Mutations in an antibody Fv modelled against a RovC-like domain

The target was the T6SS transcription factor RovC-like DNA binding domain-containing protein from Alphaproteobacteria.

Target sequence: MGQKTSSFLDEPPISQSLTSYDREHMALYLRLLDSARDGAAWQEAVQVIFGLDPSHDPQRCRHVHDTHLARARWMTEQGYRELTRPPH

Starting Fv, numbered sequentially along each chain: VH: EVQLVESGAEVKKPGSSVKVSCKASGDTFSNFAISWVRQAPGQGLEWMGGIIPIFDAANYAQKFQGRVTITADESTSTAYMELSSLRSEDTAVYYCARTTFIIGGGRLDFYPMDVWGQGTTVTVSS VL: QSALTQPASVSGSLGQSVTISCTGSSSDVRRNSAVSWYQQHPGKAPNLMIYDDERPSGVSNRFSGSKSGNTASLTISGLQAEDEADYYCSSVVGLLRYVFGGGTKLTVL

Backbone model:
């Protein structure tokens, strides 16, 4: 649970397309969206989802949370289209 | 018309693992997820977890976190559920079920299980 | 800790109506989450009967769903022998996350 096979960056790479980082962190994006839907505090979300201590460097923790949530929302707005290509 | 066909019955010893397959036919994986639901003899339905194949993203019920792994292979339209460290209490029928979802415009919503596999009986005996 | 509470059993006579309740606590179930109902005959997979207040194609209009507060209800009118089955409510409690009620055995007298 606390160990990740892929490390996370402080913010996802910016792109108009899904990146390899996005594909490797899709489950994390879904957890963030779910946490936001529940109205969970960002401190709880960043601790549970990223394993960060929000009392240590709270500005970085907030930044990690907000940028990943924004990218997760972009995934549901636009990025998902690269994944839903229909068969021939 | 979507159909889900599961793999055959299994008899397992305590401490081992079981992997059940669920092959979808009649449609694509593009807008649906596969959930796994089990039912012990004489007991109710219990959601175990599910996967969204196009995202390769799974979610699990807390009870099974750490013991269950759910995967999917888009090229064969097949989902898999593997349950490890089996106990006699894991004796049950294991169903896969389709859920559809809506995504787009900042929205991701899930629908109920509208198509079910026939069930796979797993018996764990010493 | 999510839980949906159903009565263990209900009964009704042929031609009458029966209502099965499904209650979640405010701490365990989101108030606006849609509740679904599944019918299960012995030895068979569950079958989706109701999503919120809507019936899937092919489900008899004798089945209807409603919700008030934290309680959803399945009403079966004009009871028939084949309605004798187990009934489960279910709710979406997160993204790709579900819970089931304990089930209700319906006996048709």
């Amino acid at each position: 649970m606390g160990q990740k096979t892929s490390s996370f960056l402080d913010e996802p790479p910016i792109s108009q397309s899904l990146t390899s980082y996005d594909r490797e962190h899709m489950a994390l994006y879904l957890r963030l969206l779910d946490s936001a839907r529940d109205g969970a505090a960002w401190q709880e979300a960043v601790q549970v989802i990223f394993g960060l201590d929000p009392s240590h460097d709270p500005q970085r923790c907030r930044h990690v949370h907000d940028t990943h949530l924004a990218r997760a929302r972009w995934m549901t707005e636009q990025g998902y289209r690269e994944l839903t290509r229909p068969p021939h | 018309e979507v159909q889900l066909v599961e793999s055959g019955a299994e008899v397992k010893k305590p401490g081992s693992s079981v992997k059940v397959s669920c092959k979808a036919s009649g449609d694509t994986f593009s807008n649906f997820a596969i959930s796994w639901v089990r039912q012990a003899p004489g007991q109710g339905l219990e959601w175990m977890g599910g996967i969204i194949p196009i995202f390769d993203a799974a979610n699990y019920a807390q009870k099974f976190q750490g013991r269950v792994t759910i995967t999917a292979d888009e090229s064969t339209s097949t989902a898999y559920m593997e349950l490890s460290s089996l106990r006699s209490e894991d004796t049950a029928v294991y169903y896969c079920a389709r859920t559809t979802f809506i995504i787009g415009g900042g929205r991701l919503d899930f629908y109920p299980m509208d198509v079910w596999g026939q069930g796979t009986t797993v018996t764990v005996s010493s | 800790q999510s839980a949906l509470t159903q009565p263990a059993s209900v009964s009704g006579s042929l031609g009458q109506s029966v209502t099965i309740s499904c209650t979640g606590s405010s701490s365990d179930v989101r108030r606006n989450s849609a509740v679904s109902w599944y019918q299960q005959h012995p030895g068979k997979a569950p079958n989706l009967m109701i999503y919120d207040d809507e019936r899937p194609s092919g489900v008899s209009n004798r089945f209807s769903g409603s919700k008030s507060g934290n309680t959803a209800s399945l009403t079966i009118s004009g009871l028939q022998a084949e309605d004798e089955a187990d009934y489960y409510c279910s709710s979406v409690v997160g993204l790709l996350r579900y819970v089931f009620g304990g089930g209700t055995k319906l006996t048709v007298l």

All structures here were predicted, and every verdict on binding was computed from their interfaces rather than measured.

1. Heavy-chain p.Ser30Leu left predicted binding essentially unchanged. The serine, in CDR-H1, had only grazed target Thr84, and the larger, hydrophobic leucine found no consistent partner. The starting design remained the running best.

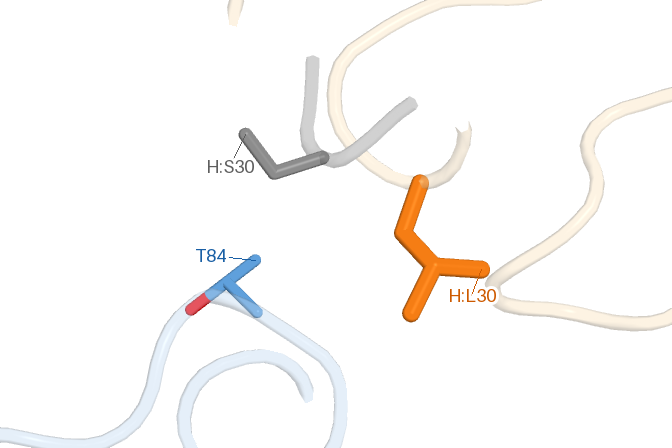
Heavy-chain p.Ser30Leu beside target Thr84, with the old side chain in gray, the new one in orange and the target's residues in blue. In every panel, a dashed line is a polar contact in that particular model; the description keeps to bonds found in a majority of the models.

2. With heavy-chain p.Asp109Pro, the design ranked far worse than the running best. The CDR-H3 aspartate had formed a salt bridge with target Arg37, whereas the proline variant could not be placed reliably on the target. Proline both removes the negative charge and restricts the backbone, and either effect may have been responsible. Aspartate was retained.

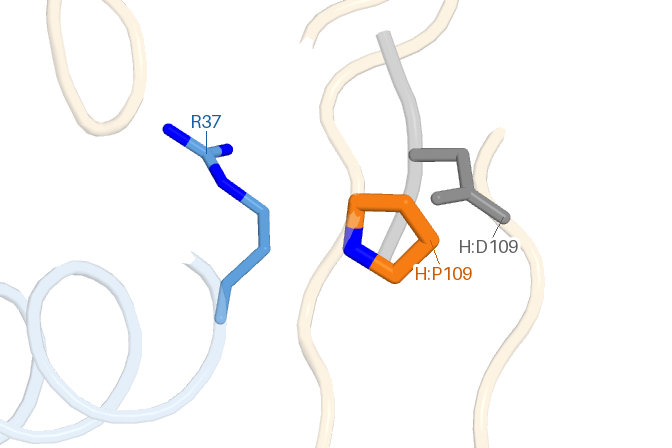
Heavy-chain p.Asp109Pro with target Arg37.

3. Heavy-chain p.Ile54Leu was predicted to be harmless, ranking about level with the running best. In CDR-H2, isoleucine had rested against target Leu83, and leucine kept that contact while also reaching Thr84. Either aliphatic shape apparently served here, but the added contact brought no advantage and the mutation was not kept.

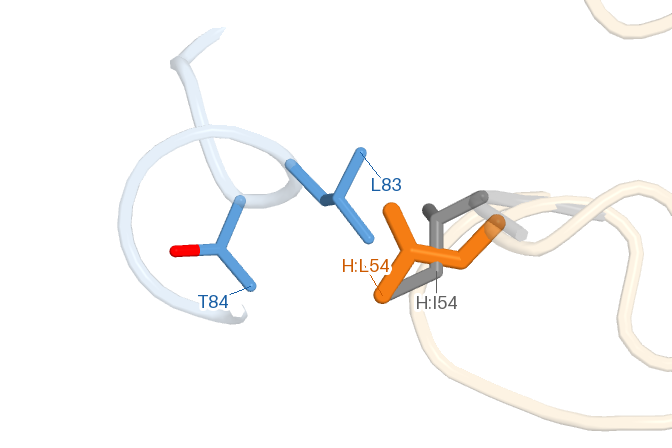
Heavy-chain p.Ile54Leu with target Leu83 and Thr84.

4. The design carrying heavy-chain p.Leu108Met was predicted to bind more weakly and was set aside. This CDR-H3 position kept its backbone hydrogen bond to target Arg37, and methionine added packing against target Leu30. Nearby, heavy-chain Gly105 lost its backbone hydrogen bond with target Thr76, while heavy-chain Gly106 gained a further one to that residue. The longer, more flexible side chain may have rearranged the loop at a cost that its new contact did not repay.

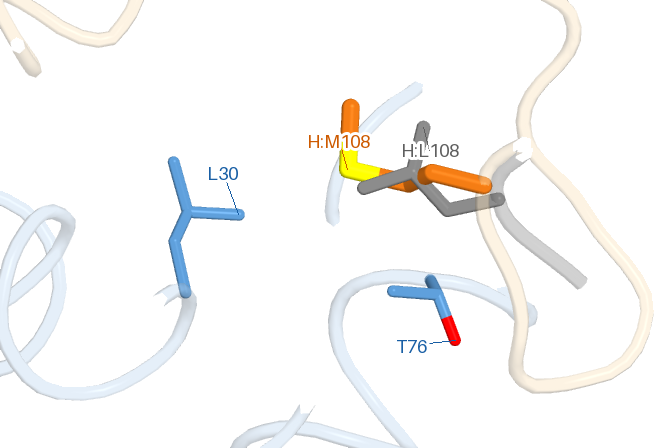
Heavy-chain p.Leu108Met with target Leu30 and Thr76.

5. Heavy-chain p.Ser30Ala scored about the same as the running best. Alanine, like serine, only brushed target Thr84, which suggested that the serine hydroxyl contributed little at this edge of the interface. Serine stayed in place.

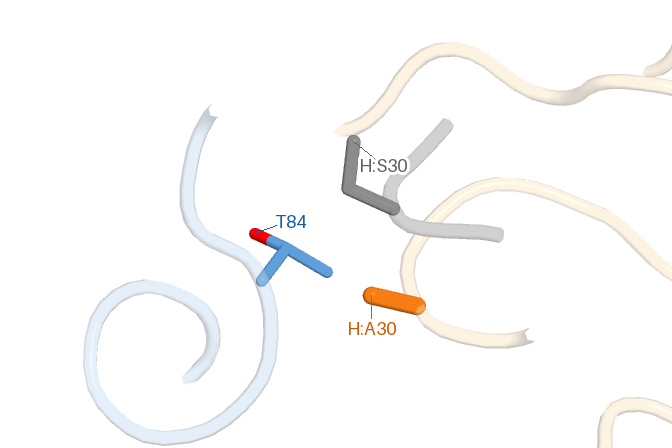
Heavy-chain p.Ser30Ala with target Thr84.

6. Light-chain p.Leu95Ile improved predicted binding. The CDR-L3 leucine had lain against target Leu33, Asp34 and Arg37, with a backbone hydrogen bond to Asp34. Isoleucine preserved all of this and also reached target Leu30. Branching closer to the backbone probably fitted the same hydrophobic bulk more snugly against this helical surface. This design became the running best.

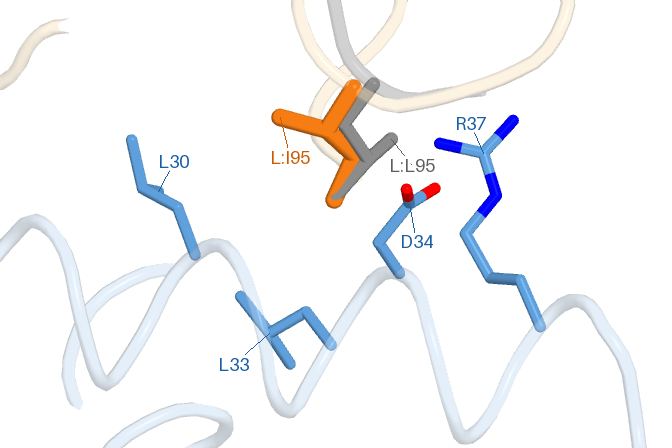
Light-chain p.Leu95Ile with target Leu30, Leu33, Asp34 and Arg37.

7. With light-chain p.Ile95Tyr, the design scored below the new running best. Tyrosine met the same target residues, Leu30, Leu33, Asp34 and Arg37, and kept the backbone hydrogen bond to Asp34, so the contacts alone did not explain the loss. A broad aromatic ring may have fitted less comfortably than the compact isoleucine, which was retained.

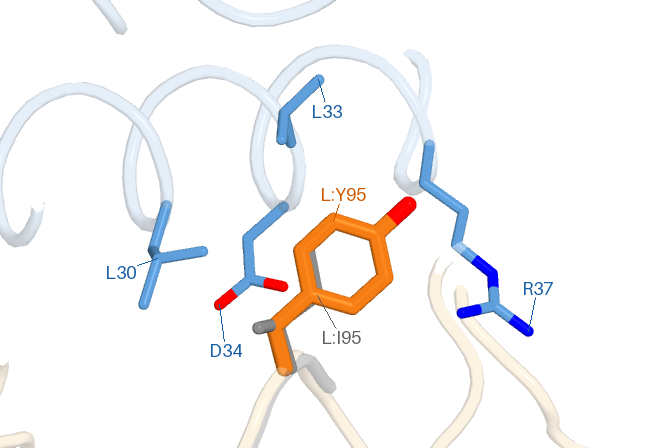
Light-chain p.Ile95Tyr with target Leu30, Leu33, Asp34 and Arg37.

8. Heavy-chain p.Ser30Gln made no appreciable difference to predicted binding. In the running best, serine made only glancing contact with target Arg85. The longer glutamine settled against that residue, and heavy-chain Gln65, in the framework, gained a contact with target Met1. These peripheral additions seemed to count for little, and the mutation was not carried forward.

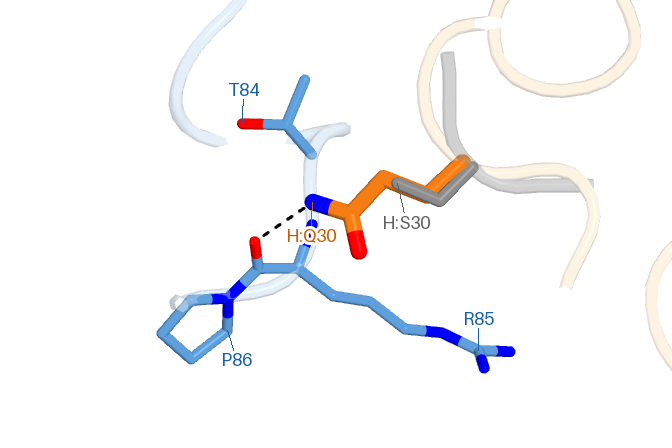
Heavy-chain p.Ser30Gln with target Thr84, Arg85 and Pro86.

9. Heavy-chain p.Phe55Arg was predicted to be very harmful. The CDR-H2 phenylalanine had nestled among target Met26, Leu30, Met75 and Leu83, and with arginine no dependable binding arrangement emerged. That hydrophobic patch was probably well suited to a nonpolar ring and unable to compensate a charged group for the loss of surrounding water. Phenylalanine was kept.

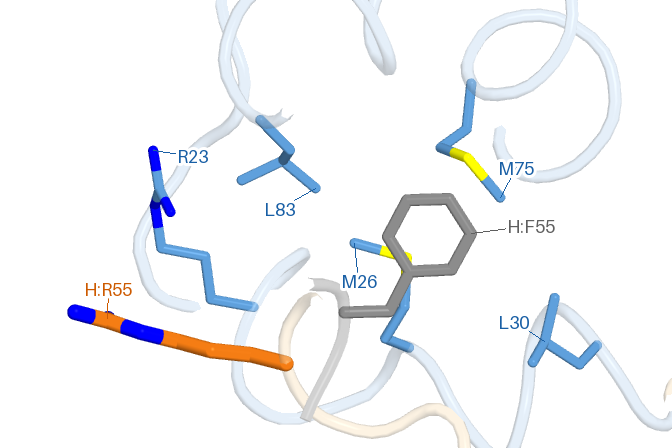
Heavy-chain p.Phe55Arg, laid onto the earlier design's pose, with target Arg23, Met26, Leu30, Met75 and Leu83.

10. The design carrying heavy-chain p.Gly106Leu ranked far worse and was discarded. The CDR-H3 glycine had used its backbone to hydrogen-bond with target Thr76. Leucine instead leaned on target Arg73 and Glu77, and the antibody shifted on the target. Glycine allows a close approach and unusual backbone angles, either of which a side chain could have prevented.

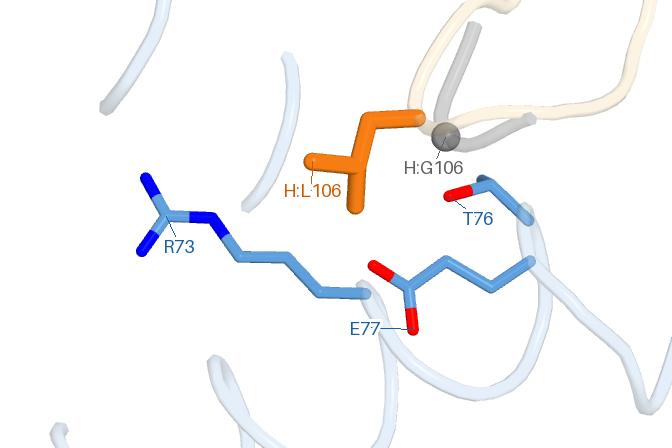
Heavy-chain p.Gly106Leu with target Arg73, Thr76 and Glu77.

11. Heavy-chain p.Ile52Phe reduced predicted binding. The CDR-H2 isoleucine had just skimmed target Leu30, and phenylalanine, despite its size, made no lasting contact with the target. So faint a contact hardly explained the result, although the ring might have disturbed packing within the antibody. The running best stood.

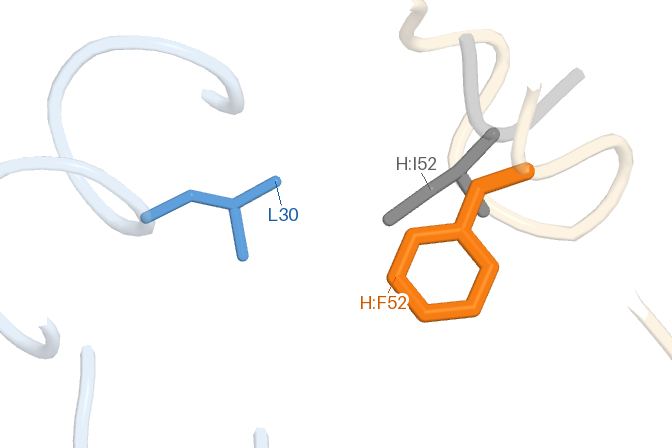
Heavy-chain p.Ile52Phe with target Leu30.

12. With heavy-chain p.Ile52Leu, the design also scored below the running best. Leucine touched target Leu30 as lightly as isoleucine had, so the contacts offered no explanation. Together with the phenylalanine result, this suggested that the beta-branched shape of isoleucine helped to support the loop. Isoleucine was retained.

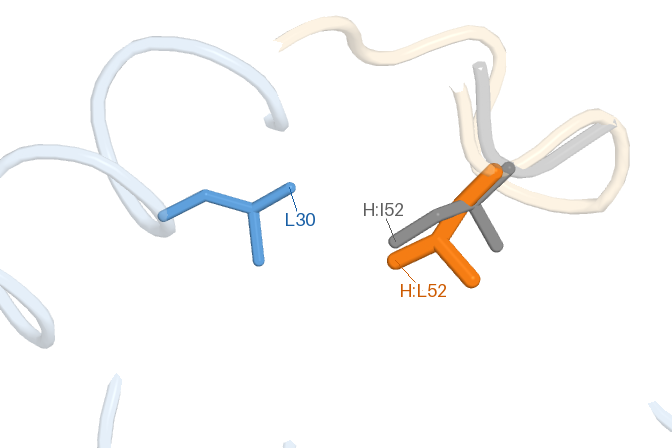
Heavy-chain p.Ile52Leu with target Leu30.

13. Light-chain p.Arg97Gly was predicted to be harmful and was not adopted. Neither residue at this CDR-L3 position held a stable contact with the target, yet heavy-chain Gly105 lost its backbone hydrogen bond with target Thr76. The effect was presumably indirect: replacing a long side chain with flexible glycine may have loosened CDR-L3 and the neighboring CDR-H3.

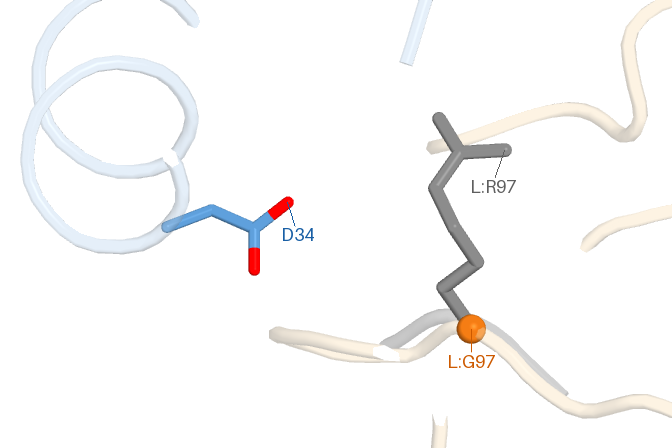
Light-chain p.Arg97Gly with target Asp34.

14. Heavy-chain p.Leu108Gln greatly reduced predicted binding. Leucine had offered a backbone hydrogen bond to target Arg37, which glutamine could in principle also make, but the variant's position on the target was uncertain. Since methionine had also done worse, the loop seemed to depend on leucine's shape and, still more, on its nonpolar character. Leucine stayed.

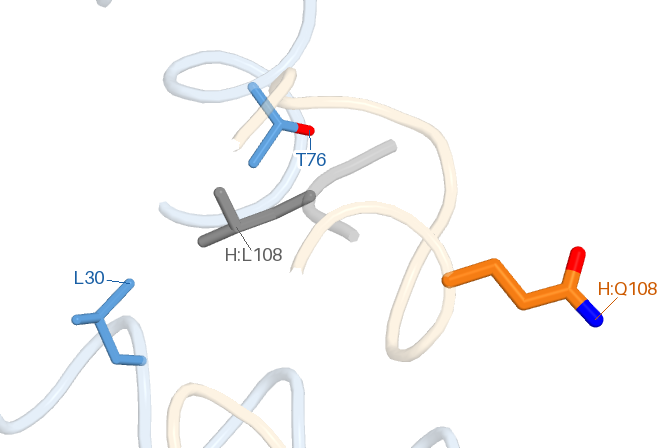
Heavy-chain p.Leu108Gln, laid onto the earlier design's pose, with target Leu30 and Thr76.

15. The design carrying light-chain p.Ile95His ranked worse than the running best. Histidine kept the backbone hydrogen bond to target Asp34 and added hydrogen bonds to Asp34 and Arg37, but it lost packing against target Leu30 and Arg37, and the binding pose moved. The new polar bonds apparently did not make up for a close aliphatic fit. As with tyrosine, the ring was passed over for isoleucine.

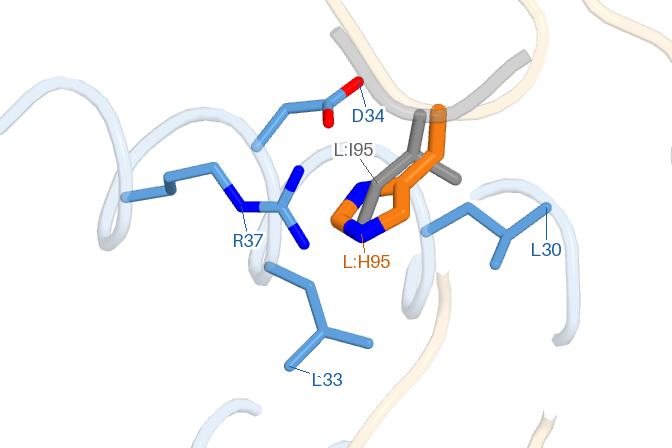
Light-chain p.Ile95His with target Leu30, Leu33, Asp34 and Arg37.

16. With light-chain p.Gly94Lys, the design was predicted to bind more tightly and became the running best. The CDR-L3 glycine had scarcely reached target Asp34, whereas lysine lay along it and formed a salt bridge with target Asp38. CDR-H3 adjusted too: heavy-chain Gly104 and Gly105 lost their backbone hydrogen bonds with target Thr76, and heavy-chain Leu108 exchanged its bond to target Arg37 for packing against target Leu30. Heavy-chain Arg107 also came near the like charge of target Arg37. A positive side chain beside the acidic pair probably outweighed the costs of that rearrangement.

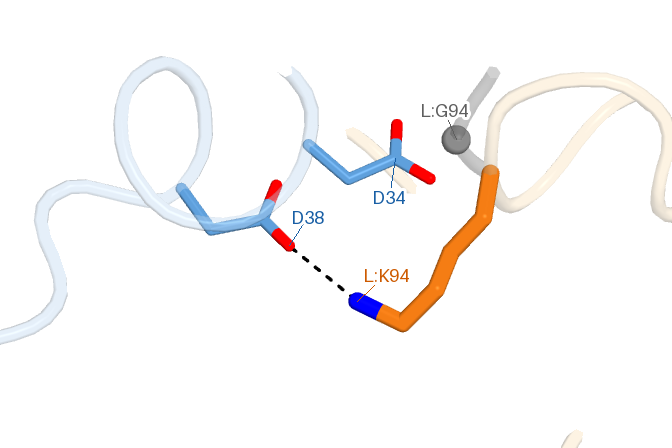
Light-chain p.Gly94Lys with target Asp34 and Asp38.

17. Heavy-chain p.Gly106Ala scored below the running best and was not kept. Glycine's backbone hydrogen bond to target Thr76 gave way to a contact between alanine and target Glu77. Heavy-chain Gly104, Gly105 and Leu108 regained their earlier hydrogen bonds, and heavy-chain Arg107 no longer lay close to target Arg37. However, heavy-chain Phe55 lost its contact with target Tyr80, and heavy-chain Leu108 its contact with target Leu30. Even a methyl group appeared to be too much here, in keeping with the larger penalty for leucine.

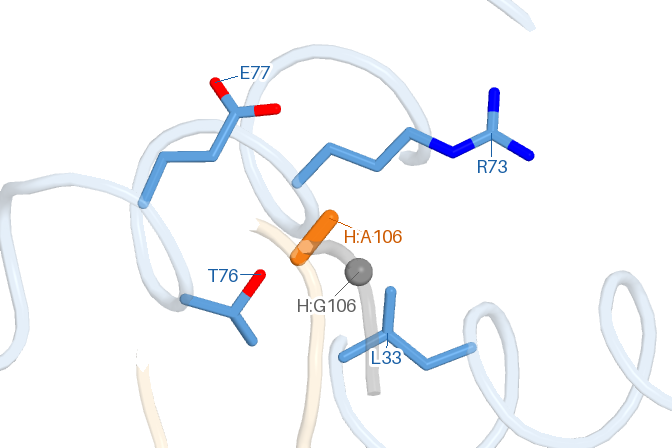
Heavy-chain p.Gly106Ala with target Leu33, Arg73, Thr76 and Glu77.

The best design overall was design 16, carrying light-chain p.Gly94Lys/p.Leu95Ile and an unchanged heavy chain. It ranked far better than the starting Fv, and its interface was predicted with confidence.

Final sequence: VH: EVQLVESGAEVKKPGSSVKVSCKASGDTFSNFAISWVRQAPGQGLEWMGGIIPIFDAANYAQKFQGRVTITADESTSTAYMELSSLRSEDTAVYYCARTTFIIGGGRLDFYPMDVWGQGTTVTVSS VL: QSALTQPASVSGSLGQSVTISCTGSSSDVRRNSAVSWYQQHPGKAPNLMIYDDERPSGVSNRFSGSKSGNTASLTISGLQAEDEADYYCSSVVKILRYVFGGGTKLTVL

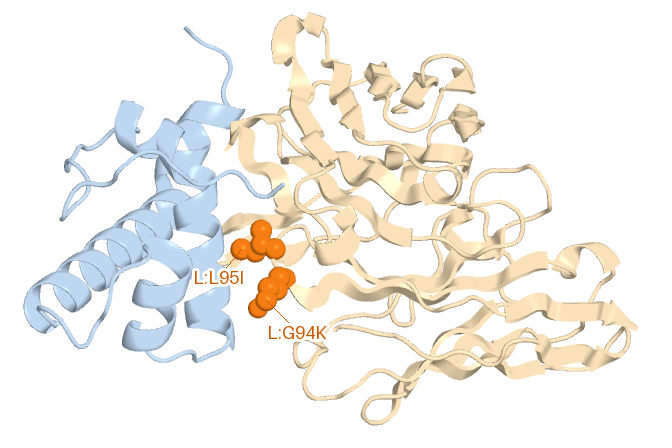
The whole final complex, with the target in pale blue, the binder in pale orange and the side chains of light-chain p.Gly94Lys/p.Leu95Ile as orange spheres.

Against this largely helical site, the predictions favored a binder that covered the hydrophobic surface and matched the adjoining charges. Heavy-chain Phe55 supplied a nonpolar ring for target Met26, Leu30, Met75, Tyr80 and Leu83, alongside isoleucine or leucine at heavy-chain position 54 and the untested heavy-chain Ile103. At light-chain position 95, beta-branched isoleucine was the preferred partner for the surface around target Leu30 and Asp34. Positive side chains faced the acidic pair, with light-chain Lys94 bridging to target Asp38 and the untested light-chain Arg30 to target Asp34, while the negative heavy-chain Asp109 paired with target Arg37.

The predictions also favored glycine at heavy-chain position 106, where the backbone met target Thr76, and leucine at heavy-chain position 108. Heavy-chain Ile52 and light-chain Arg97 were worth preserving despite little or no direct contact, whereas heavy-chain position 30 tolerated every replacement tried without benefit. The changes to avoid were a charge in the hydrophobic patch, a ring at light-chain position 95, a side chain at heavy-chain position 106, a polar residue at heavy-chain position 108 and proline in place of heavy-chain Asp109. Extra contacts or hydrogen bonds alone were a poor guide to tighter predicted binding.